# Reading a nanobody interface through its mutations

A phenylalanine on one of the target's helices makes a useful landmark: the starting nanobody leans side chains against it and hydrogen-bonds to its backbone. The target is an unannotated protein from Actinomycetes, possibly a single domain of it, and the binder is a 126-residue nanobody (VHH). Every structure and binding effect here comes from a model, so experiments might show something different.

Target sequence: MHQTSQDLPPQVGVVVAYSGADDETARSVAMHISFADPLYLAREDVPADEVEKERQIVTEITRQEGKPEAQIDKIVEGRLSAFYKQVALLEQDYARDDKQKVSKVLSDAGLKVSGFARFKVGA

Starting binder: QVQLQESGGGLVMTGGSLRLSCAVSGRSVGRLRVAWFRQAPGKEREFVSGMYFLSGETYSADSVKDRFTISRDKTKNTVYLQMNSLKPEDTAVYYCAAIRYPFFGAILEPRGMDYWGQGTQVTVSS

Folding the sequences together gives this model.
Amino acid sequence: MHQTSQDLPPQVGVVVAYSGADDETARSVAMHISFADPLYLAREDVPADEVEKERQIVTEITRQEGKPEAQIDKIVEGRLSAFYKQVALLEQDYARDDKQKVSKVLSDAGLKVSGFARFKVGA
Amino acid sequence: QVQLQESGGGLVMTGGSLRLSCAVSGRSVGRLRVAWFRQAPGKEREFVSGMYFLSGETYSADSVKDRFTISRDKTKNTVYLQMNSLKPEDTAVYYCAAIRYPFFGAILEPRGMDYWGQGTQVTVSS
């Protein structure tokens, strides 16, 4: 298992734990993490109570947009997909090329990420 | 710490267009939900349009959804509000606001936002 560390302005450090040989791609993914600030690796890692809180929020938004009541549940489930893309690394669009998922970038490079940490430097 | 700075307000004729910009700086901008609010004289701040900055998913108040479009440029860390077909009732101070996940609030309400810009005046004349 390999790790990489990236310091970026403002002072943010990223460490990625991964297997595979493509260290340059791993470093680029660390830069993505610094920008995108995911909280979780996979969607399965998101706590159920946070998913439910988000569901309630997007349900309220969808009603406020005047969407038909019969369509709300389907619209809400679709919007939960966007929430996972916000917070889970493997669901995110890649910051360098948003036509690719981070998960595909990793698989194409022969990399498997087992974890990461993002932290403030100097506090 | 997140800083927001609005620009692009001004005086415009009924039926005209303006584009507001909100420059976003600071840490963790990728996890932001960014929203525009507006406050007409004597009224409460009201939600106009918002988005997840990273995914690009957008939400808009029913009253403006056909005329206003929120967007962003990830390379410039900037959120935009394109306002078309402006009416005198759109006259207000427009505020850019943001909240960072996981701190959830009522994102359609001002009290759900953690960060605010100083506002930019939009005046729509007859």
């Amino acid at each position: 298992m390999h790790q990489t560390s990236q310091d970026l302005p403002p002072q943010v450090g990223v460490v990625v734990a991964y297997s595979g040989a493509d260290d340059e791609t791993a470093r680029s993914v660390a830069m993505h993490i610094s920008f995108a600030d995911p909280l979780y690796l996979a969607r399965e890692d998101v706590p159920a109570d946070e998913v439910e809180k988000e569901r309630q929020i997007v349900t309220e938004i969808t009603r406020q947009e005047g969407k038909p009541e019969a369509q709300i549940d389907k619209i809400v489930e679709g919007r939960l997909s966007a929430f996972y893309k916000q917070v889970a690394l493997l669901e995110q669009d890649y910051a360098r090329d948003d036509k690719q998922k981070v998960s595909k970038v990793l698989s194409d490079a022969g990399l498997k990420v087992s974890g990461f940490a993002r932290f403030k430097v100097g506090a | 710490q997140v800083q927001l700075q609005e620009s692009g307000g001004g005086l415009v004729m009924t039926g005209g267009s303006l584009r507001l910009s909100c420059a976003v700086s600071g840490r963790s901008v990728g996890r932001l939900r960014v929203a525009w609010f507006r406050q007409a004289p004597g009224k409460e701040r009201e939600f106009v349009s918002g988005m997840y900055f990273l995914s690009g998913e957008t939400y808009s108040a029913d009253s403006v959804k056909d005329r206003f479009t929120i967007s962003r440029d990830k390379t410039k860390n900037t959120v935009y509000l394109q306002m078309n077909s402006l009416k005198p009732e759109d006259t207000a101070v427009y505020y850019c606001a943001a909240i960072r996940y996981p701190f959830f609030g009522a994102i359609l309400e001002p009290r759900g936002m953690d960060y605010w810009g100083q506002g930019t005046q939009v005046t729509v004349s007859s």

Residues are numbered sequentially along each chain, not by an antibody scheme. The landmark is target Phe35. The site also includes the hydrophobic Leu39, Ile57, Ile61, Phe83 and Val87, among polar and charged residues such as Asp37, Glu54, Arg79 and Gln86. Each round mutates the best design so far, called the baseline, and is judged against it.

## Round 1: Y52L

Is Y52L deleterious to binding of the target?

Prediction: No, it is advantageous.

In the binder's CDR2, Tyr52 hydrogen-bonds to target Glu54 and packs against Ala82, Phe83 and Gln86. Leucine keeps only the Ala82 and Gln86 contacts, and binder Arg31 also loses its hydrogen bond to the backbone of target Asp37. These losses do not explain the gain, though a compact hydrophobic side chain may sit more comfortably here. Leu52 joins the baseline.

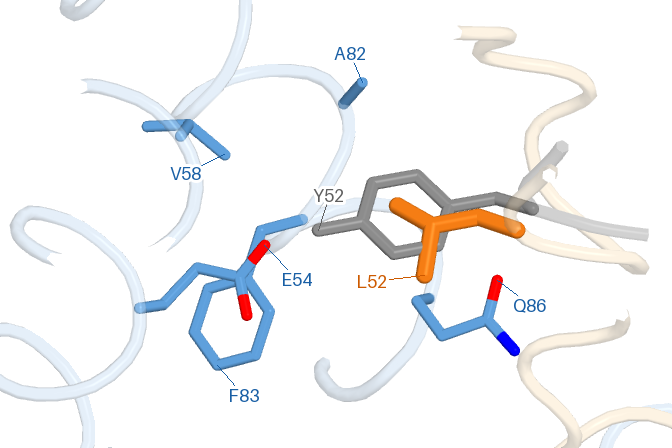
Y52L near target Glu54, Ala82, Phe83 and Gln86, with the old side chain in gray, the new one in orange and target residues in blue. Only one of the repeated predictions is pictured each time, with dashes for its possible hydrogen bonds; a bond that most other predictions lack is treated as absent in the text.

## Round 2: R31F and Y101H

Do R31F and Y101H together leave binding intact?

Prediction: No, they impair it severely.

Binder Arg31, in CDR1, forms a salt bridge with target Asp37 and rests against Leu39. Tyr101, in CDR3, lies against target Leu39, Phe83 and Val87 and hydrogen-bonds to Glu50. Phenylalanine cannot make a salt bridge, and histidine offers less hydrophobic surface than tyrosine. Either could explain why the variant has no reliable placement. Both are discarded.

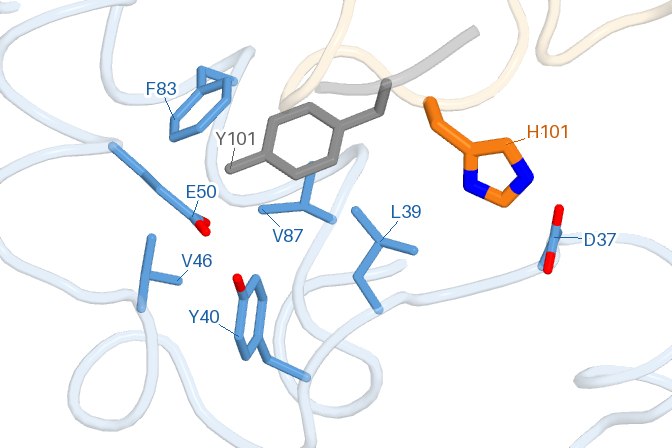
Y101H near target Leu39, Glu50, Phe83 and Val87.

## Round 3: T58Y and Y59I

Does the variant with T58Y and Y59I gain or lose affinity compared with the baseline?

Prediction: It loses a great deal.

In CDR2, binder Thr58 only grazes target Glu65 and Arg79, while Tyr59 rests on Ile61. The model cannot dock the variant with confidence. A new ring at 58 may crowd the interface, or isoleucine may cover Ile61 poorly, and this round cannot separate the two. The baseline stands.

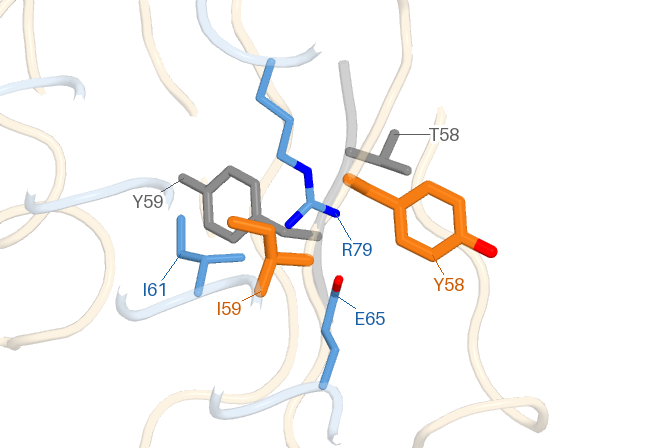
T58Y and Y59I laid onto the earlier design's pose, near target Ile61, Glu65 and Arg79.

## Round 4: S28R

Does S28R weaken or strengthen the binder's association with the target?

Prediction: It weakens it greatly.

Binder Ser28, in CDR1, hydrogen-bonds to target Asp37 and Arg118. With arginine there, no dependable pose emerges. A small hydroxyl can serve both an acid and a base, whereas a long positive side chain may be too bulky and may repel Arg118. Ser28 stays.

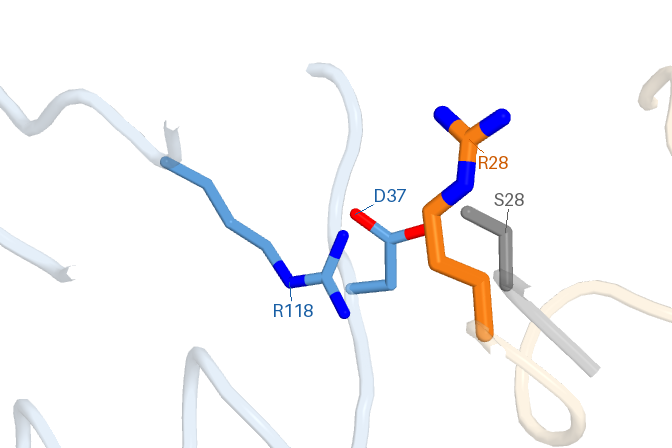
S28R beside target Asp37 and Arg118.

## Round 5: Y59Q

Is Y59Q an upgrade?

Prediction: No, it is a steep downgrade.

Where the binder's tyrosine packs against target Ile61, glutamine merely brushes Ile61, Glu65 and Arg79. CDR1 gains contacts with target Val12 and Phe35, but binder Leu54, Ser55 and Tyr101 lose their packing against Ala36, Ala82 and Leu39, respectively. The broad ring probably steadies this part of the interface in a way a flexible amide cannot. Tyr59 is kept.

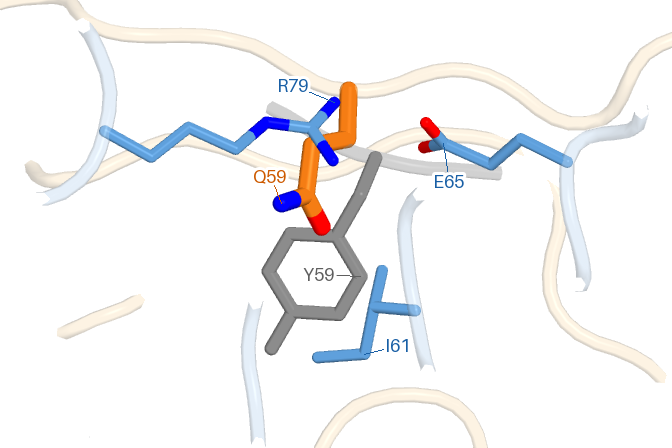
Y59Q near target Ile61, Glu65 and Arg79.

## Round 6: Y59L and G105F

Are Y59L and G105F deleterious to binding?

Prediction: Yes, highly deleterious.

Leucine replaces the binder ring that covers target Ile61, while phenylalanine replaces a CDR3 glycine that hardly reaches target Ile57. No credible complex results. Leucine may lack the ring's reach, or the loop may need glycine's small size and backbone freedom. Neither mutation is retained.

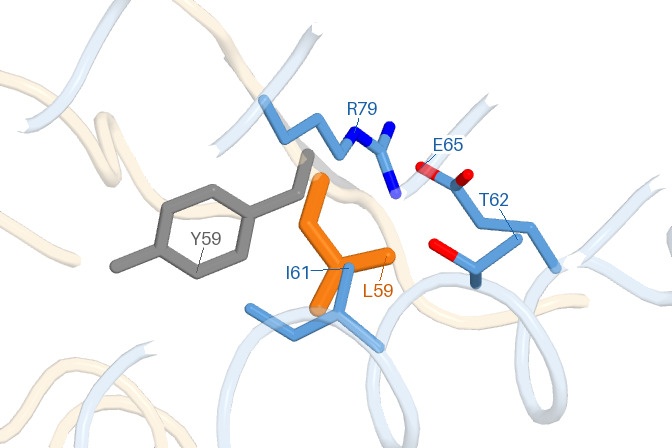
Y59L laid onto the earlier design's pose, near target Ile61, Glu65 and Arg79.

## Round 7: S28D and Y59E

Do S28D and Y59E leave binding intact?

Prediction: No, they badly impair it.

The binder trades Ser28's hydroxyl and Tyr59's ring for acids, and its placement becomes uncertain. Asp28 could in principle pair with target Arg118, but it would also face Asp37. Glu59 would bring charge to hydrophobic Ile61, near acidic Glu65. Either mismatch could be responsible, and both mutations are dropped.

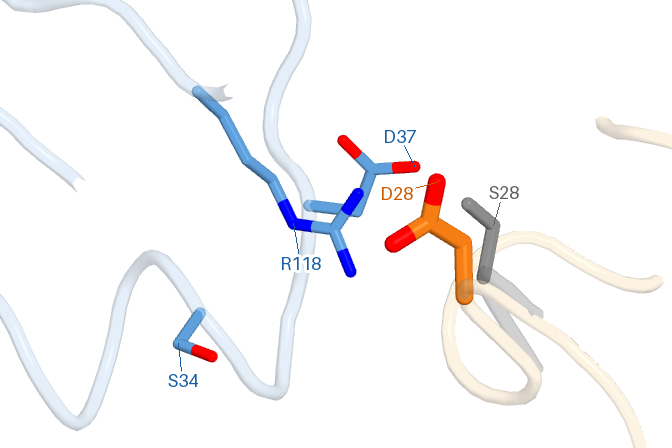
S28D laid onto the earlier design's pose, near target Asp37 and Arg118.

## Round 8: Y101F and R111K

Does the variant with Y101F and R111K gain or lose affinity?

Prediction: It gains a great deal.

Without the hydroxyl, binder residue 101 gives up its hydrogen bond to target Glu50 and its contact with Leu39. The ring now lies against Phe83, Gln86 and Val87. Binder Pro102 takes over at Leu39, and Phe104 gains packing against Glu50 and Lys53. Residue 111, also in CDR3, has no lasting target contact as either arginine or lysine.

A nonpolar ring may let the loop settle more closely, although an indirect effect of Lys111 cannot be excluded. Both mutations enter the baseline.

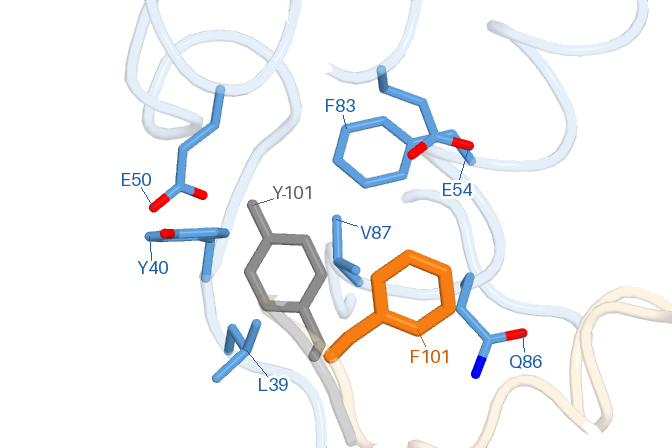
Y101F near target Leu39, Glu50, Phe83, Gln86 and Val87.

## Round 9: R33Y

Does R33Y weaken or strengthen the association?

Prediction: It weakens it sharply.

Binder Arg33, in CDR1, forms a salt bridge with target Glu54, while tyrosine finds no stable partner. The binder shifts: its Arg31 leaves target Leu39, and its Leu54 loses both packing against Phe35 and a backbone hydrogen bond to Gln86. The charge pair seems to help position the whole nanobody. Arg33 remains.

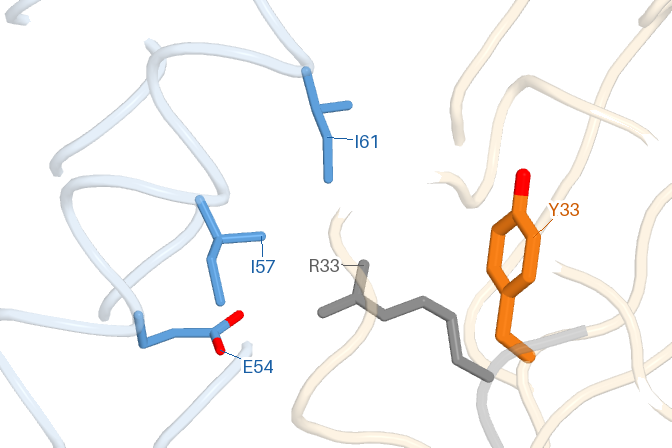
R33Y near target Glu54, Ile57 and Ile61.

## Round 10: F101D

Is F101D an upgrade?

Prediction: No, it is a major downgrade.

Binder Phe101 covers target Phe83, Gln86 and Val87. Aspartate removes the ring and places a charge by this largely hydrophobic patch, where shedding water would be costly. That probably explains why the model finds no convincing pose. Phe101 is kept.

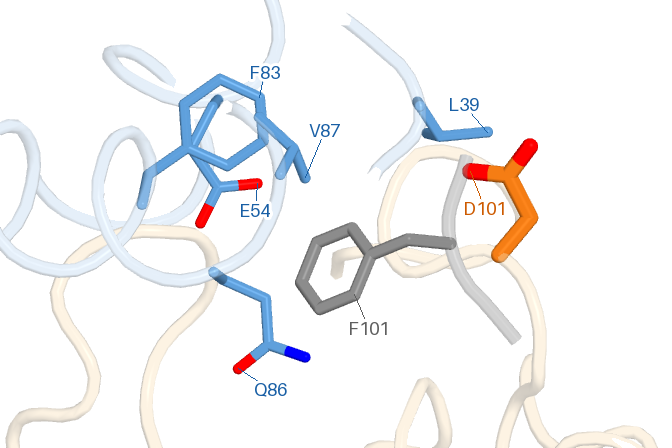
F101D laid onto the earlier design's pose, near target Phe83, Gln86 and Val87.

## Round 11: G30E

Is G30E deleterious to binding?

Prediction: Yes, strongly so.

Binder Gly30, in CDR1, hydrogen-bonds through its backbone to target Gln86. Glutamate makes no steady contact, and the nanobody adopts a different pose. Such a close backbone approach may leave no room for a long, charged side chain. The baseline keeps glycine.

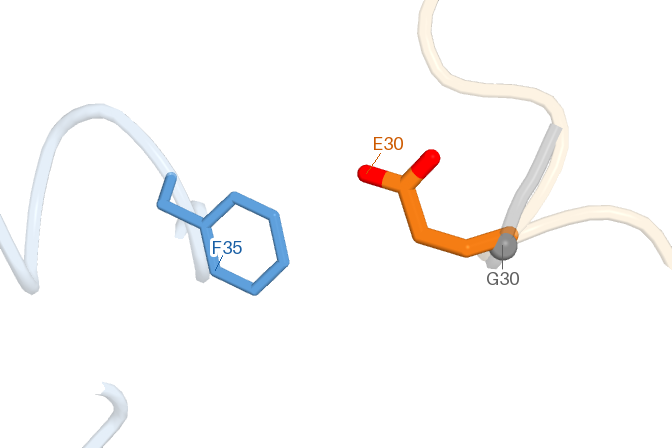
G30E near target Phe35, with the old binder laid onto the new pose.

## Round 12: L54N and Y59F

Do L54N and Y59F leave binding intact?

Prediction: No, they impair it heavily.

Binder Leu54, in CDR2, nestles against target Phe35, Ala36 and Gln92, with its backbone bonded to Gln86. Asparagine is similar in size but polar, so it may suit that surface poorly. Phe59 retains a ring for target Ile61 but lacks the hydroxyl, whose importance is not tested separately. The pair yields no trustworthy pose and is set aside.

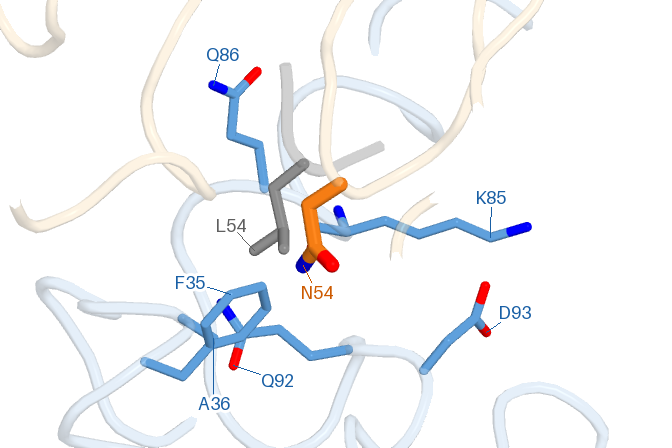
L54N near target Phe35, Ala36, Gln86 and Gln92.

## Round 13: F104W

Does the F104W variant gain or lose affinity?

Prediction: It loses substantially.

Binder Phe104, in CDR3, is surrounded by target Glu50, Lys53, Glu54, Ile57 and Phe83. With tryptophan, the model no longer places the binder confidently. Both residues are aromatic, so the larger ring system probably overfills the space. Phe104 stays.

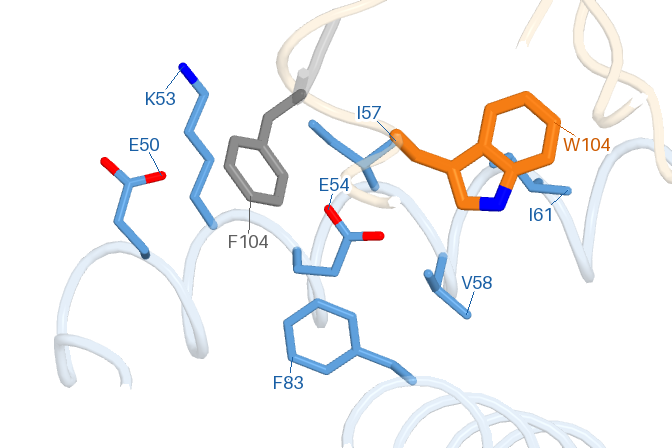
F104W among target Glu50, Lys53, Glu54, Ile57 and Phe83.

## Round 14: L52W and Y59E

Do L52W and Y59E weaken or strengthen the association?

Prediction: They weaken it greatly.

Tryptophan adds bulk where binder Leu52 fits against target Ala82 and Gln86, and glutamate again replaces the ring over Ile61. No reliable complex forms in the model. Y59E also appears in round 7 with the same result, so tryptophan cannot be blamed on this evidence alone. The baseline is unchanged.

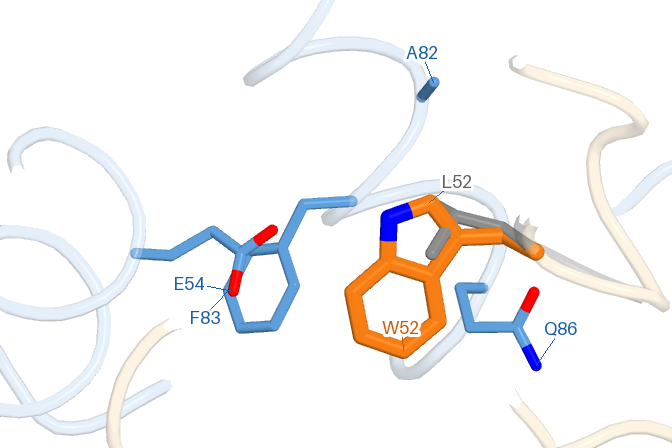
L52W laid onto the earlier design's pose, near target Glu54, Ala82, Phe83 and Gln86.

## Round 15: L52Y and F101Y

Is the combination of L52Y and F101Y an upgrade?

Prediction: No, it is a large downgrade.

Both binder tyrosines return, with their hydrogen bonds: Tyr52 to target Glu54 and Tyr101 to Glu50. Meanwhile, the backbones of binder Leu54 and Ser55 lose their bonds to Gln86, and that of Thr58 loses its bond to Arg79. The tyrosines may be preventing CDR2 from seating closely.

This variant still carries Lys111, which suggests that lysine alone does not account for the predicted gain in round 8. Leu52 and Phe101 remain in the baseline.

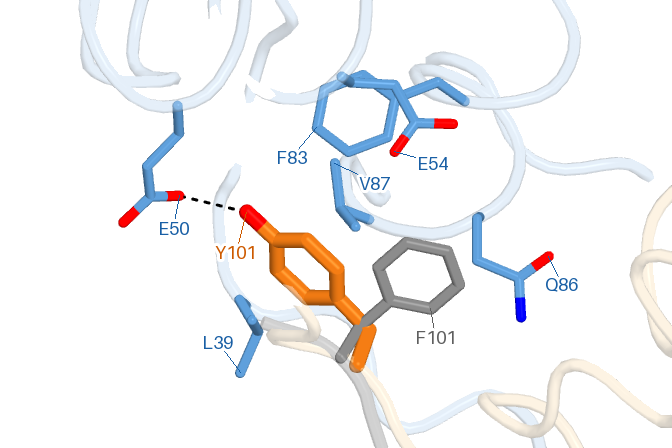
F101Y near target Leu39, Glu50, Phe83 and Val87.

## Round 16: I107V

Is I107V deleterious to binding?

Prediction: No, it is advantageous.

Binder Ile107, in CDR3, touches target Ile57 and Ile61. Valine, shorter by one carbon, keeps only Ile57. The contacts do not explain the improvement, though the smaller side chain may ease crowding. Val107 is carried forward.

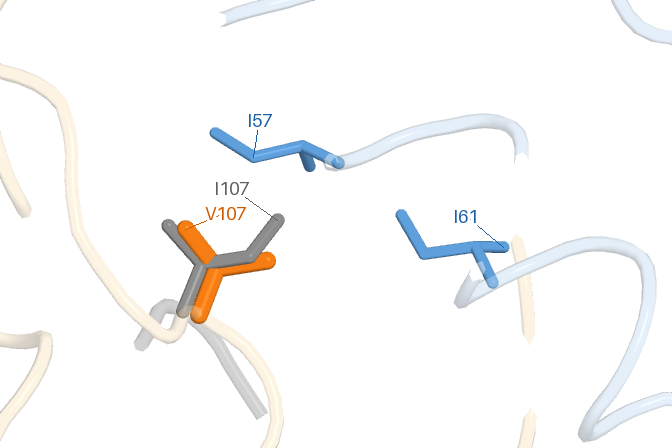
I107V beside target Ile57 and Ile61.

## What this target wants from a binder

The best design combines Y52L, Y101F, I107V and R111K. It is predicted to bind far better than the starting nanobody, with a confidently modelled interface.

Final binder: QVQLQESGGGLVMTGGSLRLSCAVSGRSVGRLRVAWFRQAPGKEREFVSGMLFLSGETYSADSVKDRFTISRDKTKNTVYLQMNSLKPEDTAVYYCAAIRFPFFGAVLEPKGMDYWGQGTQVTVSS

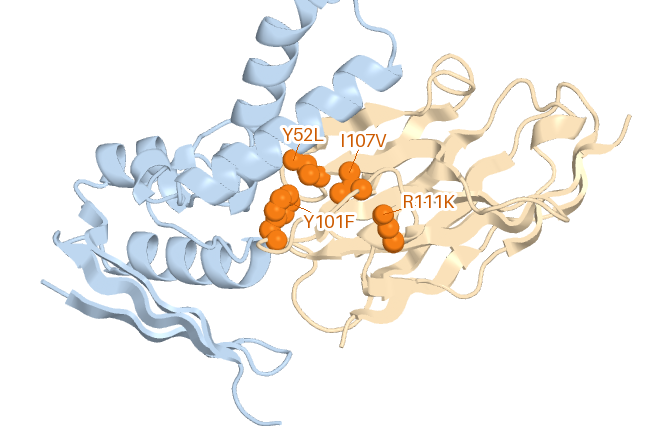
The final complex, with the target in pale blue, the binder in pale orange and side chains that differ from the start as orange spheres.

The predictions favor hydrophobic side chains of the appropriate size. In CDR3, that means Phe101 against target Phe83 and Val87, Phe104 between Glu50, Ile57 and Phe83, and Val107 on Ile57. In CDR2, it means Leu52 by target Ala82, Leu54 by Phe35, and Tyr59 over Ile61. Every variant replacing Tyr59 fares much worse, although only glutamine is tested alone.

They also favor keeping binder Arg33 paired with target Glu54 and, on less direct evidence, Arg31 with Asp37. Binder Glu57 retains its salt bridge to target Arg79 but is never varied. Small Ser28 and Gly30 are preferred to the replacements tried, and the final pose has backbone hydrogen bonds from binder residues 30, 54 and 55 to target Gln86.

The predictions argue against charge at binder positions 28, 30 and 101, extra bulk at 104, and the pair of tyrosines at 52 and 101. On this target, a side-chain hydrogen bond can be worth giving up when the modelled loops fit better without it.